The surface this binder covers is a patch of helices and loops on 1-acyl-sn-glycerol-3-phosphate acyltransferase from Marinitoga, where acidic and basic side chains lie beside hydrophobic ones. The binder is a nanobody, numbered sequentially along its chain rather than by an antibody scheme. Nothing here is measured in a laboratory: every structure is modelled and every effect computed.

Target sequence: MNKIGLFFKRILLTIWFYLGLIWYVGIYGTWVIIRSKIIEKTKGKEKAEEYIINVLKKFGKNAFKLMGVKVYVESEFDLSQMGDEAYMIVANHQSLLDIPLIIGYVFPTAFIAKKELSKVPIVSFFIKALGSVFIERGNATQSAKALRELRKKLIDGQKLVLFPEGTRTLDGEVKPFKRGSLMIPYRYKVKILPVAIDGAYEIAKKGRLYITPHPINITIFKPVNPEEFGSEAELRDYIYKLIASKVNKKEEFEEVV

Starting nanobody: QVQLVESGGGLVQTGGSLRLSCAASGRTKKIRTMGWFRQAPGKEREFVSSIYKGRSYSFYANSVKGRFTISRDNAKNTVYLQMNSLKAEDTAVYYCAATDSRISGGLLEEDVAYWGQGTQVTVSS

Backbone model:
Amino acid sequence: MNKIGLFFKRILLTIWFYLGLIWYVGIYGTWVIIRSKIIEKTKGKEKAEEYIINVLKKFGKNAFKLMGVKVYVESEFDLSQMGDEAYMIVANHQSLLDIPLIIGYVFPTAFIAKKELSKVPIVSFFIKALGSVFIERGNATQSAKALRELRKKLIDGQKLVLFPEGTRTLDGEVKPFKRGSLMIPYRYKVKILPVAIDGAYEIAKKGRLYITPHPINITIFKPVNPEEFGSEAELRDYIYKLIASKVNKKEEFEEVV
Amino acid sequence: QVQLVESGGGLVQTGGSLRLSCAASGRTKKIRTMGWFRQAPGKEREFVSSIYKGRSYSFYANSVKGRFTISRDNAKNTVYLQMNSLKAEDTAVYYCAATDSRISGGLLEEDVAYWGQGTQVTVSS
């Protein structure tokens, strides 16, 4: 496809994406909120939460289908065996699409959200419904409160996703994990479910408004017990190597000569 | 409310064996993990072993690995600590501990919701 044809295809796909986002989040999201409150009044809070979680799982899958993005899942672990135990889902971070990807294809999990997202209508409702925690960087009092809240949620069996890179990748590679980024699962002995995400970077890059569809590969590893490691650094290095082994593996194949 | 009662402590020679028992009573359905801590004279209480309900997840302090075995009888709400190859440094008061935390790793002292009264284990040379 020449440069002019590619340019118009990109514009059309981007318009389609943002119109779909407005409909799915704005209109359908509002309707889901209204219906969930009716269910809460008629069938109780537990049924309302179940409804919201099922909607979020479907959204996590449907969003990629509507974008024309194929998602391939390779799992070394039967996710039904997670039970009611706490888990830390540890993934590399390639895109804002990583959150709906994990929700739809791994588990409808809580995550650590920026405080600014608590002010976004509709979106904040669903983030809270997942059990997520909002954090303000550079506020020591708020950070200590958020840590206590996270620990209480883990004690109650919450699954929580963590991106130890700290920010999305700028080049598609797995960035070094920040020092101490796995201290919560290490100190509190929370089982880790490592997840590698490959291909999401190519779809929606940081600082770019347009999208370019690309296949996504998700690898779900066997759970890792932090107690098998003598330090957070050892745990961090092990999880990094697992995840990195499944990201950008094309250079290791000699299939095209 | 949960109550924990330890038994099986006593005096034993170096290299000997003892088996501790801890029976839980009351509202025991909420208990997720049971385990053992010990406190030697003049030292802080330390983790020994724990076992998670519903799965065969057993955890041991490095100082007791290979010598101690924790087991659980869910029908009796009882945990056992088989202590083999006992050393003088194993002399302590052994406390049964339990938690309702859904974290499935080893038991942290700060997560303990219920403590037993303790049983003395003395290892003489």

At the outset, the binder's Arg32 in CDR1 pairs with the target's Asp84. In CDR2, Tyr52 and Arg55 meet target Glu85, Tyr57 reaches Lys191, and Phe59 lies against Asn225 and Glu227. CDR3 covers much of the remaining patch, ending with Glu110 and Asp111, which pair with target Arg151.

Each variant is compared with the template, the best design up to that point. Substitutions are always in the binder, and the partners they contact belong to the target.

Is the R102L, D111V variant worth synthesizing if our goal is tighter binding?

Result: No, it is predicted to bind far worse. In the template, CDR3's Arg102 lies against Asp84, Asp156 and Gly157, while its backbone hydrogen-bonds to Ala86 and Ile155. Asp111 forms a salt bridge with Arg151. Both substitutions remove a charge that complements the target, a plausible reason why the variant cannot be placed reliably.

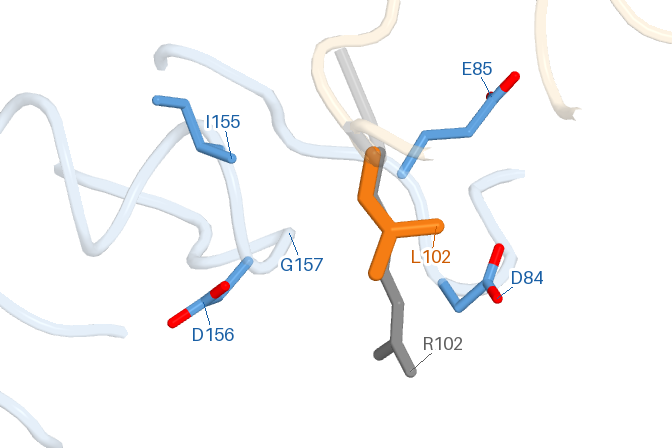
R102L near target Asp84, Asp156 and Gly157, with the old side chain gray, the new one orange and target residues blue. In every panel, a dashed line is a polar contact in that particular model; a bond that most other predictions lack is treated as absent in the text.

Briefly, what do R102E and G106R do to binding?

Result: They impair predicted binding severely, leaving no trustworthy bound structure. Glutamate at 102 would face Asp84 and Asp156, inviting repulsion. Arginine adds bulk and charge where CDR3's Gly106 offered a backbone hydrogen bond to Glu227. Either could be responsible.

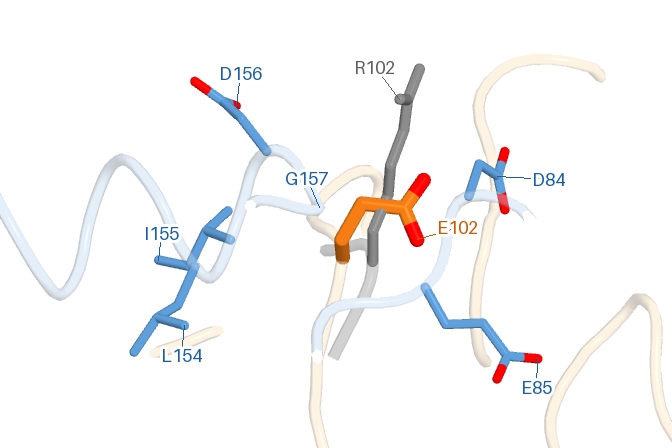
R102E laid onto the template's pose, near target Asp84, Glu85 and Asp156.

Do I103V and G106F cost us anything in binding?

Result: Yes, much of the predicted binding is lost, and the model finds no convincing placement. Ile103 in CDR3 normally nestles against Leu154, Ile155 and Val190. The shorter valine may underfill that hydrophobic spot, while a phenyl ring at 106 may crowd the loop.

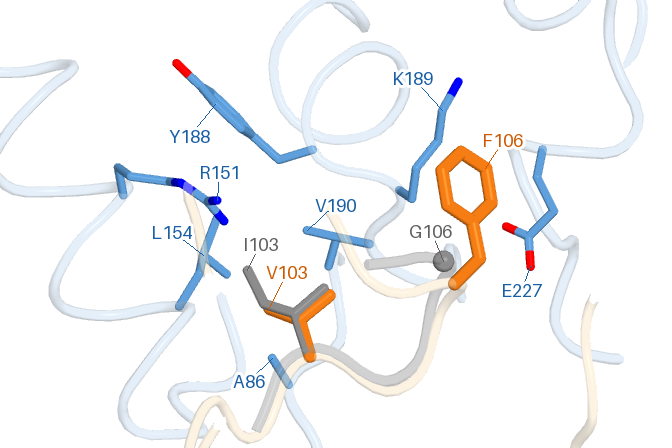
I103V and G106F with target Leu154, Lys189, Val190 and Glu227.

Do R102V and G105D reduce binding to the target?

Result: Yes, the predicted reduction is large, and the bound arrangement becomes uncertain. Valine removes the positive charge between Asp84 and Asp156. Gly105, which only grazes Lys189 and Glu227, becomes an acid that might repel the glutamate or restrict the bend of CDR3.

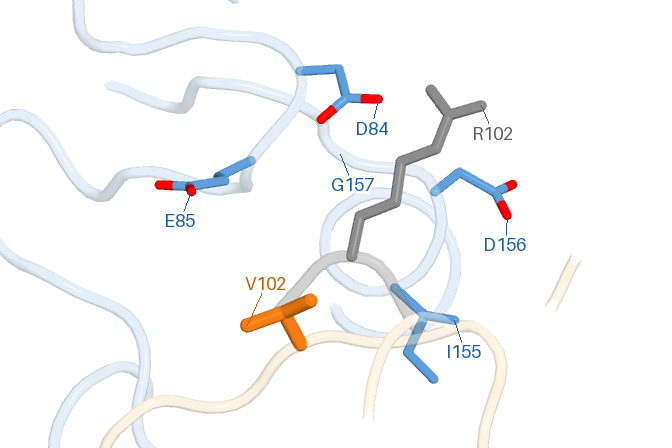
R102V laid onto the template's pose, near target Asp84, Ile155 and Asp156.

How should we categorise R55K with R102K: affinity-enhancing, affinity-reducing or affinity-neutral?

Result: Affinity-enhancing, by prediction. Lys55 retains the arginine's hydrogen bond to the Gln81 backbone and its salt bridge with Glu85, though it packs less against that residue. Lys102 keeps the old contacts and adds a salt bridge with Asp84. That bridge may explain the gain, but neither substitution is tested alone. Both are carried forward into the new template.

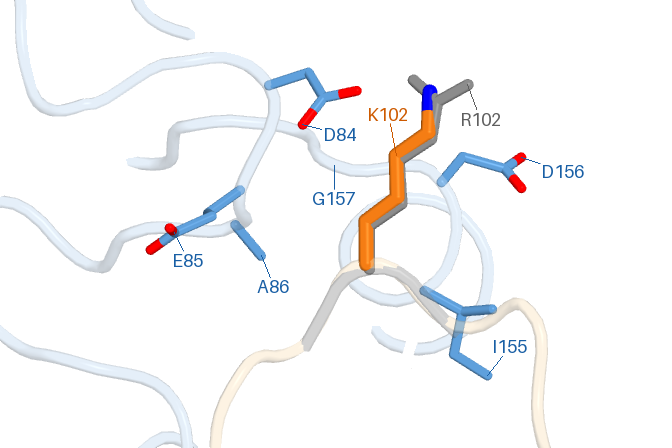
R102K with target Asp84, Ala86, Ile155 and Asp156.

If we want tighter binding, is R32G with L108K worth making?

Result: No, it is expected to bind worse. Gly32 loses the salt bridge with Asp84. In CDR3, Lys108 stays against Lys189 but trades leucine's contact with Tyr188 for a hydrogen bond to the Arg187 backbone. Elsewhere, binder Tyr52 and Lys53 pick up Asp84 and Ile103 reaches Tyr188, while Lys55 and Tyr57 lose their polar bonds. The rearrangement apparently fails to repay what it costs.

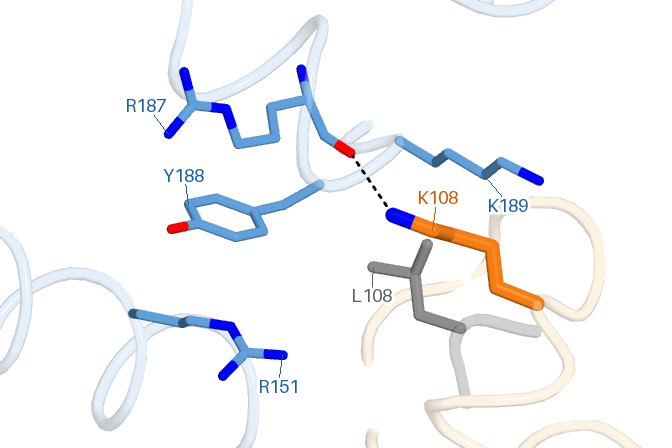
L108K with target Arg187, Tyr188 and Lys189.

In brief, how do K55L and G106M affect binding?

Result: Essentially no effect is predicted. Leu55 gives up the bonds to Gln81 and Glu85, and Tyr52 slips off Glu85. Met106 keeps the backbone hydrogen bond to Glu227 and adds packing against Lys189 and Glu227. A loss in one loop may offset a gain in the other. The template stays as it is.

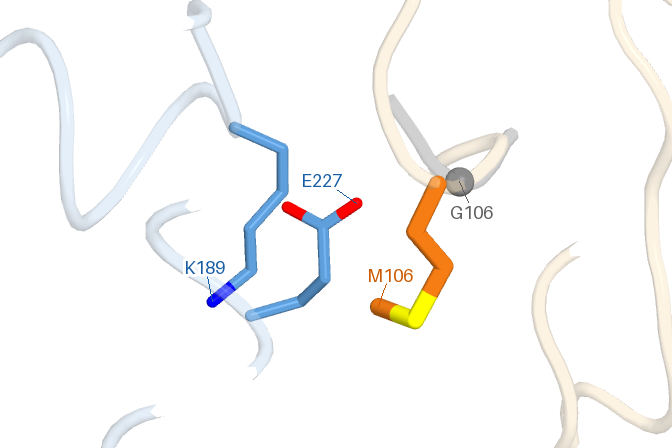
G106M with target Lys189 and Glu227.

Is there a binding cost to K55L paired with F59H?

Result: Yes, predicted binding weakens. Leu55 again loses lysine's polar bonds, and His59 replaces phenylalanine's packing on Glu227 with hydrogen bonds to Asn225 and Glu227. In CDR3, Ser104 bonds to Glu85 and Gly105 to the Lys189 backbone, but Gly106 releases Glu227. Since K55L is tolerated alongside Met106, either histidine hurts or methionine was compensating.

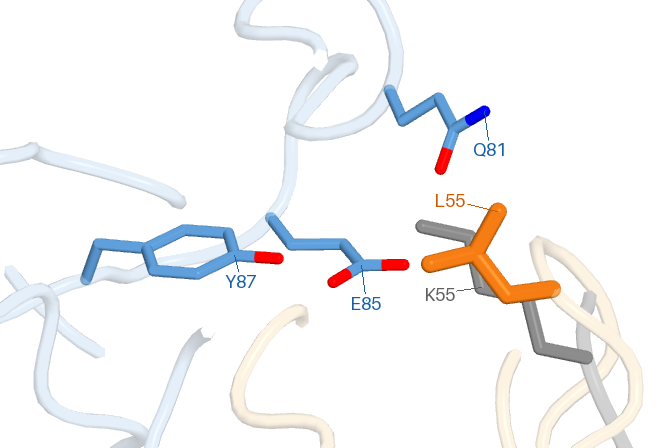
K55L with target Gln81, Glu85 and Tyr87.

Do I103P and G105H reduce binding?

Result: Yes, sharply in the prediction, with no dependable model of the complex. Proline would shorten the reach toward Leu154, Ile155 and Val190 and constrain the backbone. Histidine puts a ring where glycine just brushes Lys189 and Glu227. Either might distort CDR3.

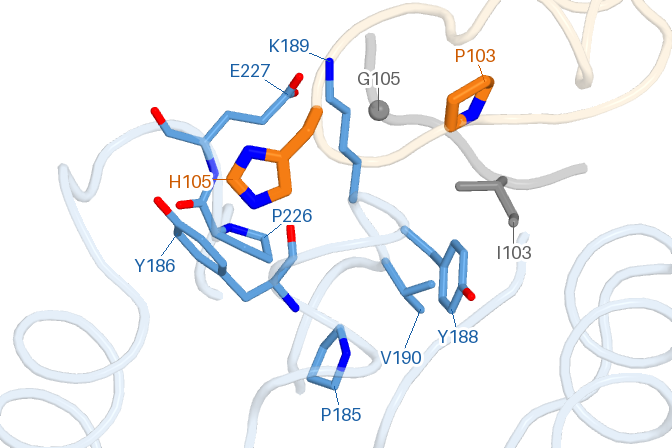
I103P and G105H laid onto the template's pose, near target Lys189, Val190 and Glu227.

Where does K55G with G105S fall: enhancing, reducing or neutral?

Result: Affinity-reducing, as modelled. Gly55 loses hold of Gln81 and Glu85. Ser105 makes more contact than glycine, resting on Lys189 and hydrogen-bonding to Asn225, while Ser104 gains a bond to Glu85 and Gly106 loses its bond to Glu227. The new hydrogen bonds seem insufficient to offset the lost salt bridge or the altered loop.

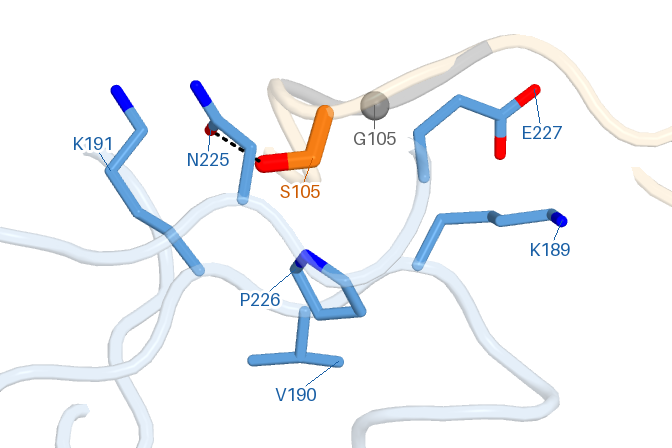
G105S with target Lys189, Asn225 and Glu227.

Would Y57Q with I103M be worth synthesizing for tighter binding?

Result: No, its predicted binding is far worse. Gln57 keeps the hydrogen bond to Lys191 but lacks tyrosine's packing there. Met103 touches Leu154 and Ile155 but misses Val190, and Ser104 shifts from Glu85 toward Ala86 and Lys191. Branched isoleucine may seat the loop better than flexible methionine, although Y57Q could share the blame.

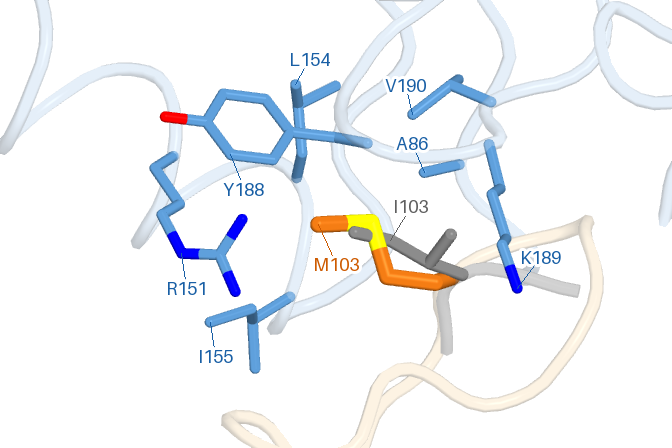
I103M with target Leu154, Ile155 and Val190.

Briefly, what happens to binding with D100Y and G106P?

Result: Predicted binding improves. Asp100 in CDR3 has no lasting contact, and Tyr100 only skims Ile155. Pro106 cannot donate glycine's backbone hydrogen bond, but its ring rests against Lys189 and Glu227. Ser104 gains a hydrogen bond to Glu85, and Tyr57 loses its packing on Lys191. Proline may stiffen the loop in a useful shape, and removing an acid may suit the acidic surface nearby. The two go forward together as the new template.

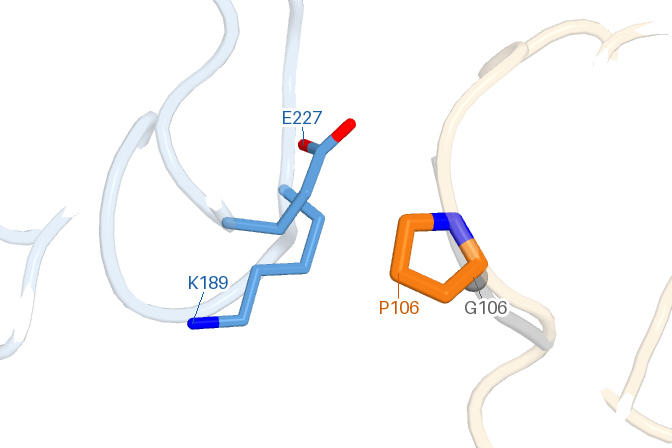
G106P with target Lys189 and Glu227.

Do S58I and S104A cost us any binding?

Result: No cost is predicted; binding holds. Position 58 in CDR2 makes no sustained contact as serine or isoleucine. Ala104 loses the hydroxyl that bonded to Glu85 but still lies against it, and Tyr57 switches its hydrogen bond from Lys191 to Glu85, perhaps compensating. With no gain, the template is kept.

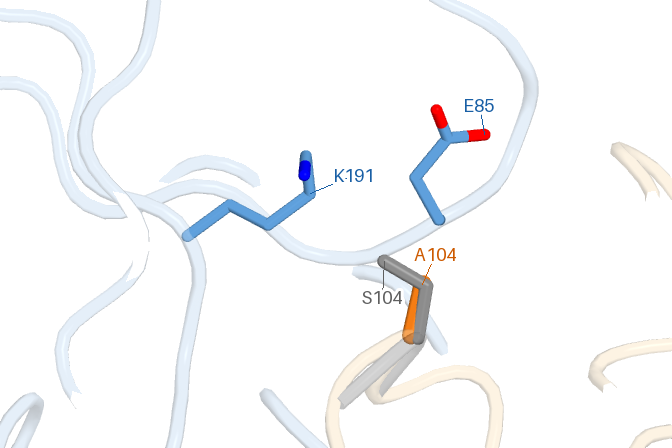
S104A with target Glu85 and Lys191.

Does S104A reduce binding when combined with K29S?

Result: No, binding is expected to hold. Position 29 in CDR1 has no stable partner before or after, and Ala104 again touches Glu85 without a hydrogen bond. Lys55 loses its salt bridge, and Tyr57 rests on Lys191 instead of bonding to it. These polar links appear dispensable here, but the template is unchanged.

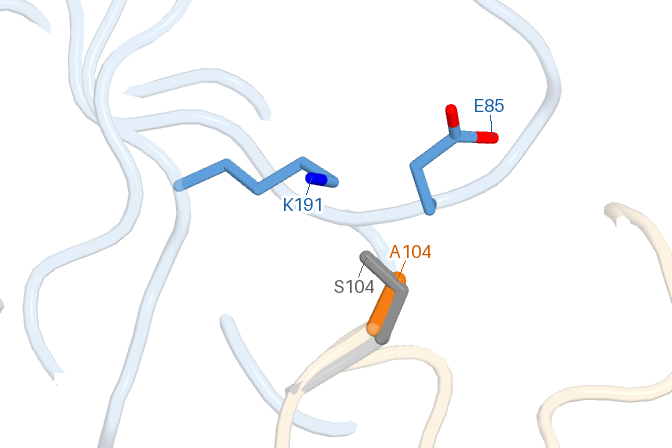
S104A beside target Glu85 and Lys191.

Is S104A with L107I affinity-enhancing, affinity-reducing or affinity-neutral?

Result: Affinity-neutral, by prediction, so neither is adopted. CDR3 position 107 stays out of steady contact, and Ala104 still leans on Glu85. Tyr52 bonds to Asp84 and Tyr57 moves from Lys191 to Glu85, while Lys55 loses its salt bridge and Lys102 its packing on Asp84. Taken together, the alanine variants suggest that the Ser104 hydroxyl is optional.

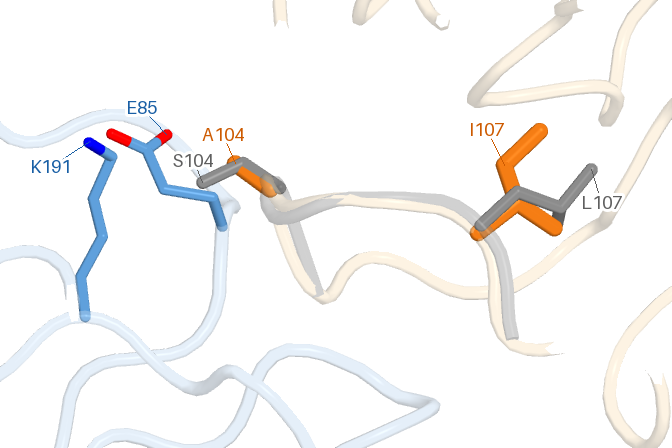
S104A and L107I with target Glu85 and Lys191.

Is the Y100L, P106Y variant worth synthesizing for tighter binding?

Result: No, it is predicted to bind far worse. Leu100 skims Ile155 much as tyrosine does. Tyr106 retains contact with Lys189 but loses Glu227, and Ser104 no longer bonds to Glu85. These modest changes hardly explain so large a drop. Losing proline's constraint may matter, as may an indirect role of Tyr100.

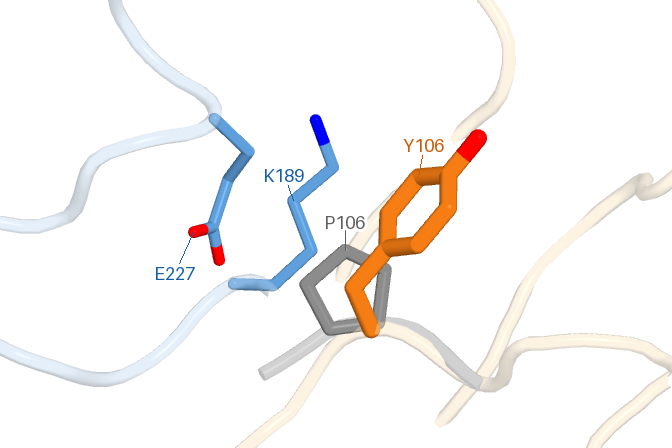
P106Y with target Lys189 and Glu227.

In short, what do F59Y and G105D do to binding?

Result: They greatly impair predicted binding, and no credible placement emerges. Tyrosine adds a hydroxyl to the ring resting on Glu227, and aspartate replaces a glycine that lightly touches Lys189. G105D now appears in two such failures, making it the likelier culprit, though it is never tested alone.

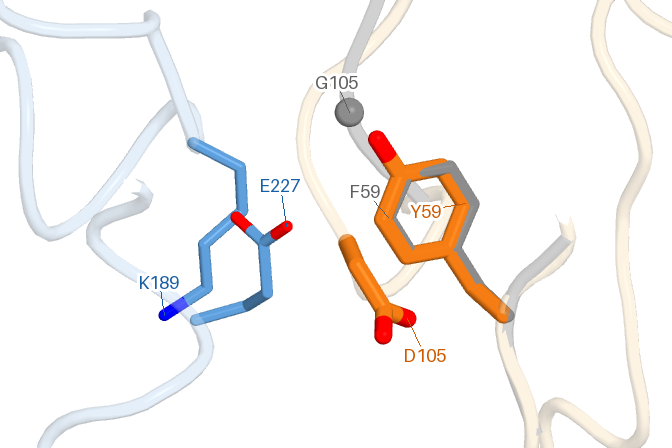
G105D and F59Y laid onto the template's pose, near target Lys189 and Glu227.

The best design overall carries R55K, D100Y, R102K and G106P. Its modelled interface is confident, and it is predicted to bind far better than the starting nanobody.

Final nanobody: QVQLVESGGGLVQTGGSLRLSCAASGRTKKIRTMGWFRQAPGKEREFVSSIYKGKSYSFYANSVKGRFTISRDNAKNTVYLQMNSLKAEDTAVYYCAATYSKISGPLLEEDVAYWGQGTQVTVSS

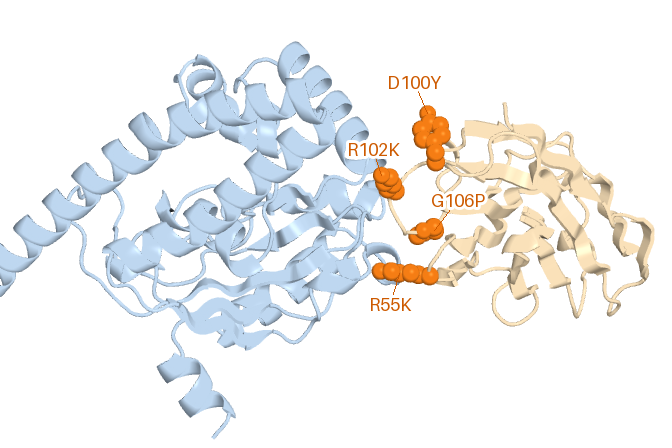
The whole final complex, with the target pale blue, the binder pale orange and side chains that differ from the start as orange spheres.

So what does this target want from a binder? The predictions favor an interface centred on CDR3. Position 102 suits a positive side chain, lysine in the best design, beside target Asp84 and Asp156, with its backbone bonded to Ala86 and Ile155. Position 103 suits isoleucine against Leu154, Ile155 and Val190. Serine or alanine serves at 104, glycine is safest at 105, and proline at 106, together with Tyr100, is favored for covering Lys189 and Glu227.

Around that core, the favored design keeps binder Leu108 on target Tyr188, and the acids at 110 and 111 against Arg151. Binder Arg32 and Lys55 complement Asp84 and Glu85, although the salt bridge from 55 is not always needed, and aromatic residues at 52, 57 and 59 rest along the edge. Positions 29, 58 and 107 tolerate the changes tried.

The predictions argue against hydrophobic or acidic residues at 102, replacing Ile103, adding a side chain at 105, and putting an aromatic ring or arginine at 106. Because every variant changes two positions, these are patterns across pairs rather than proof about any single substitution.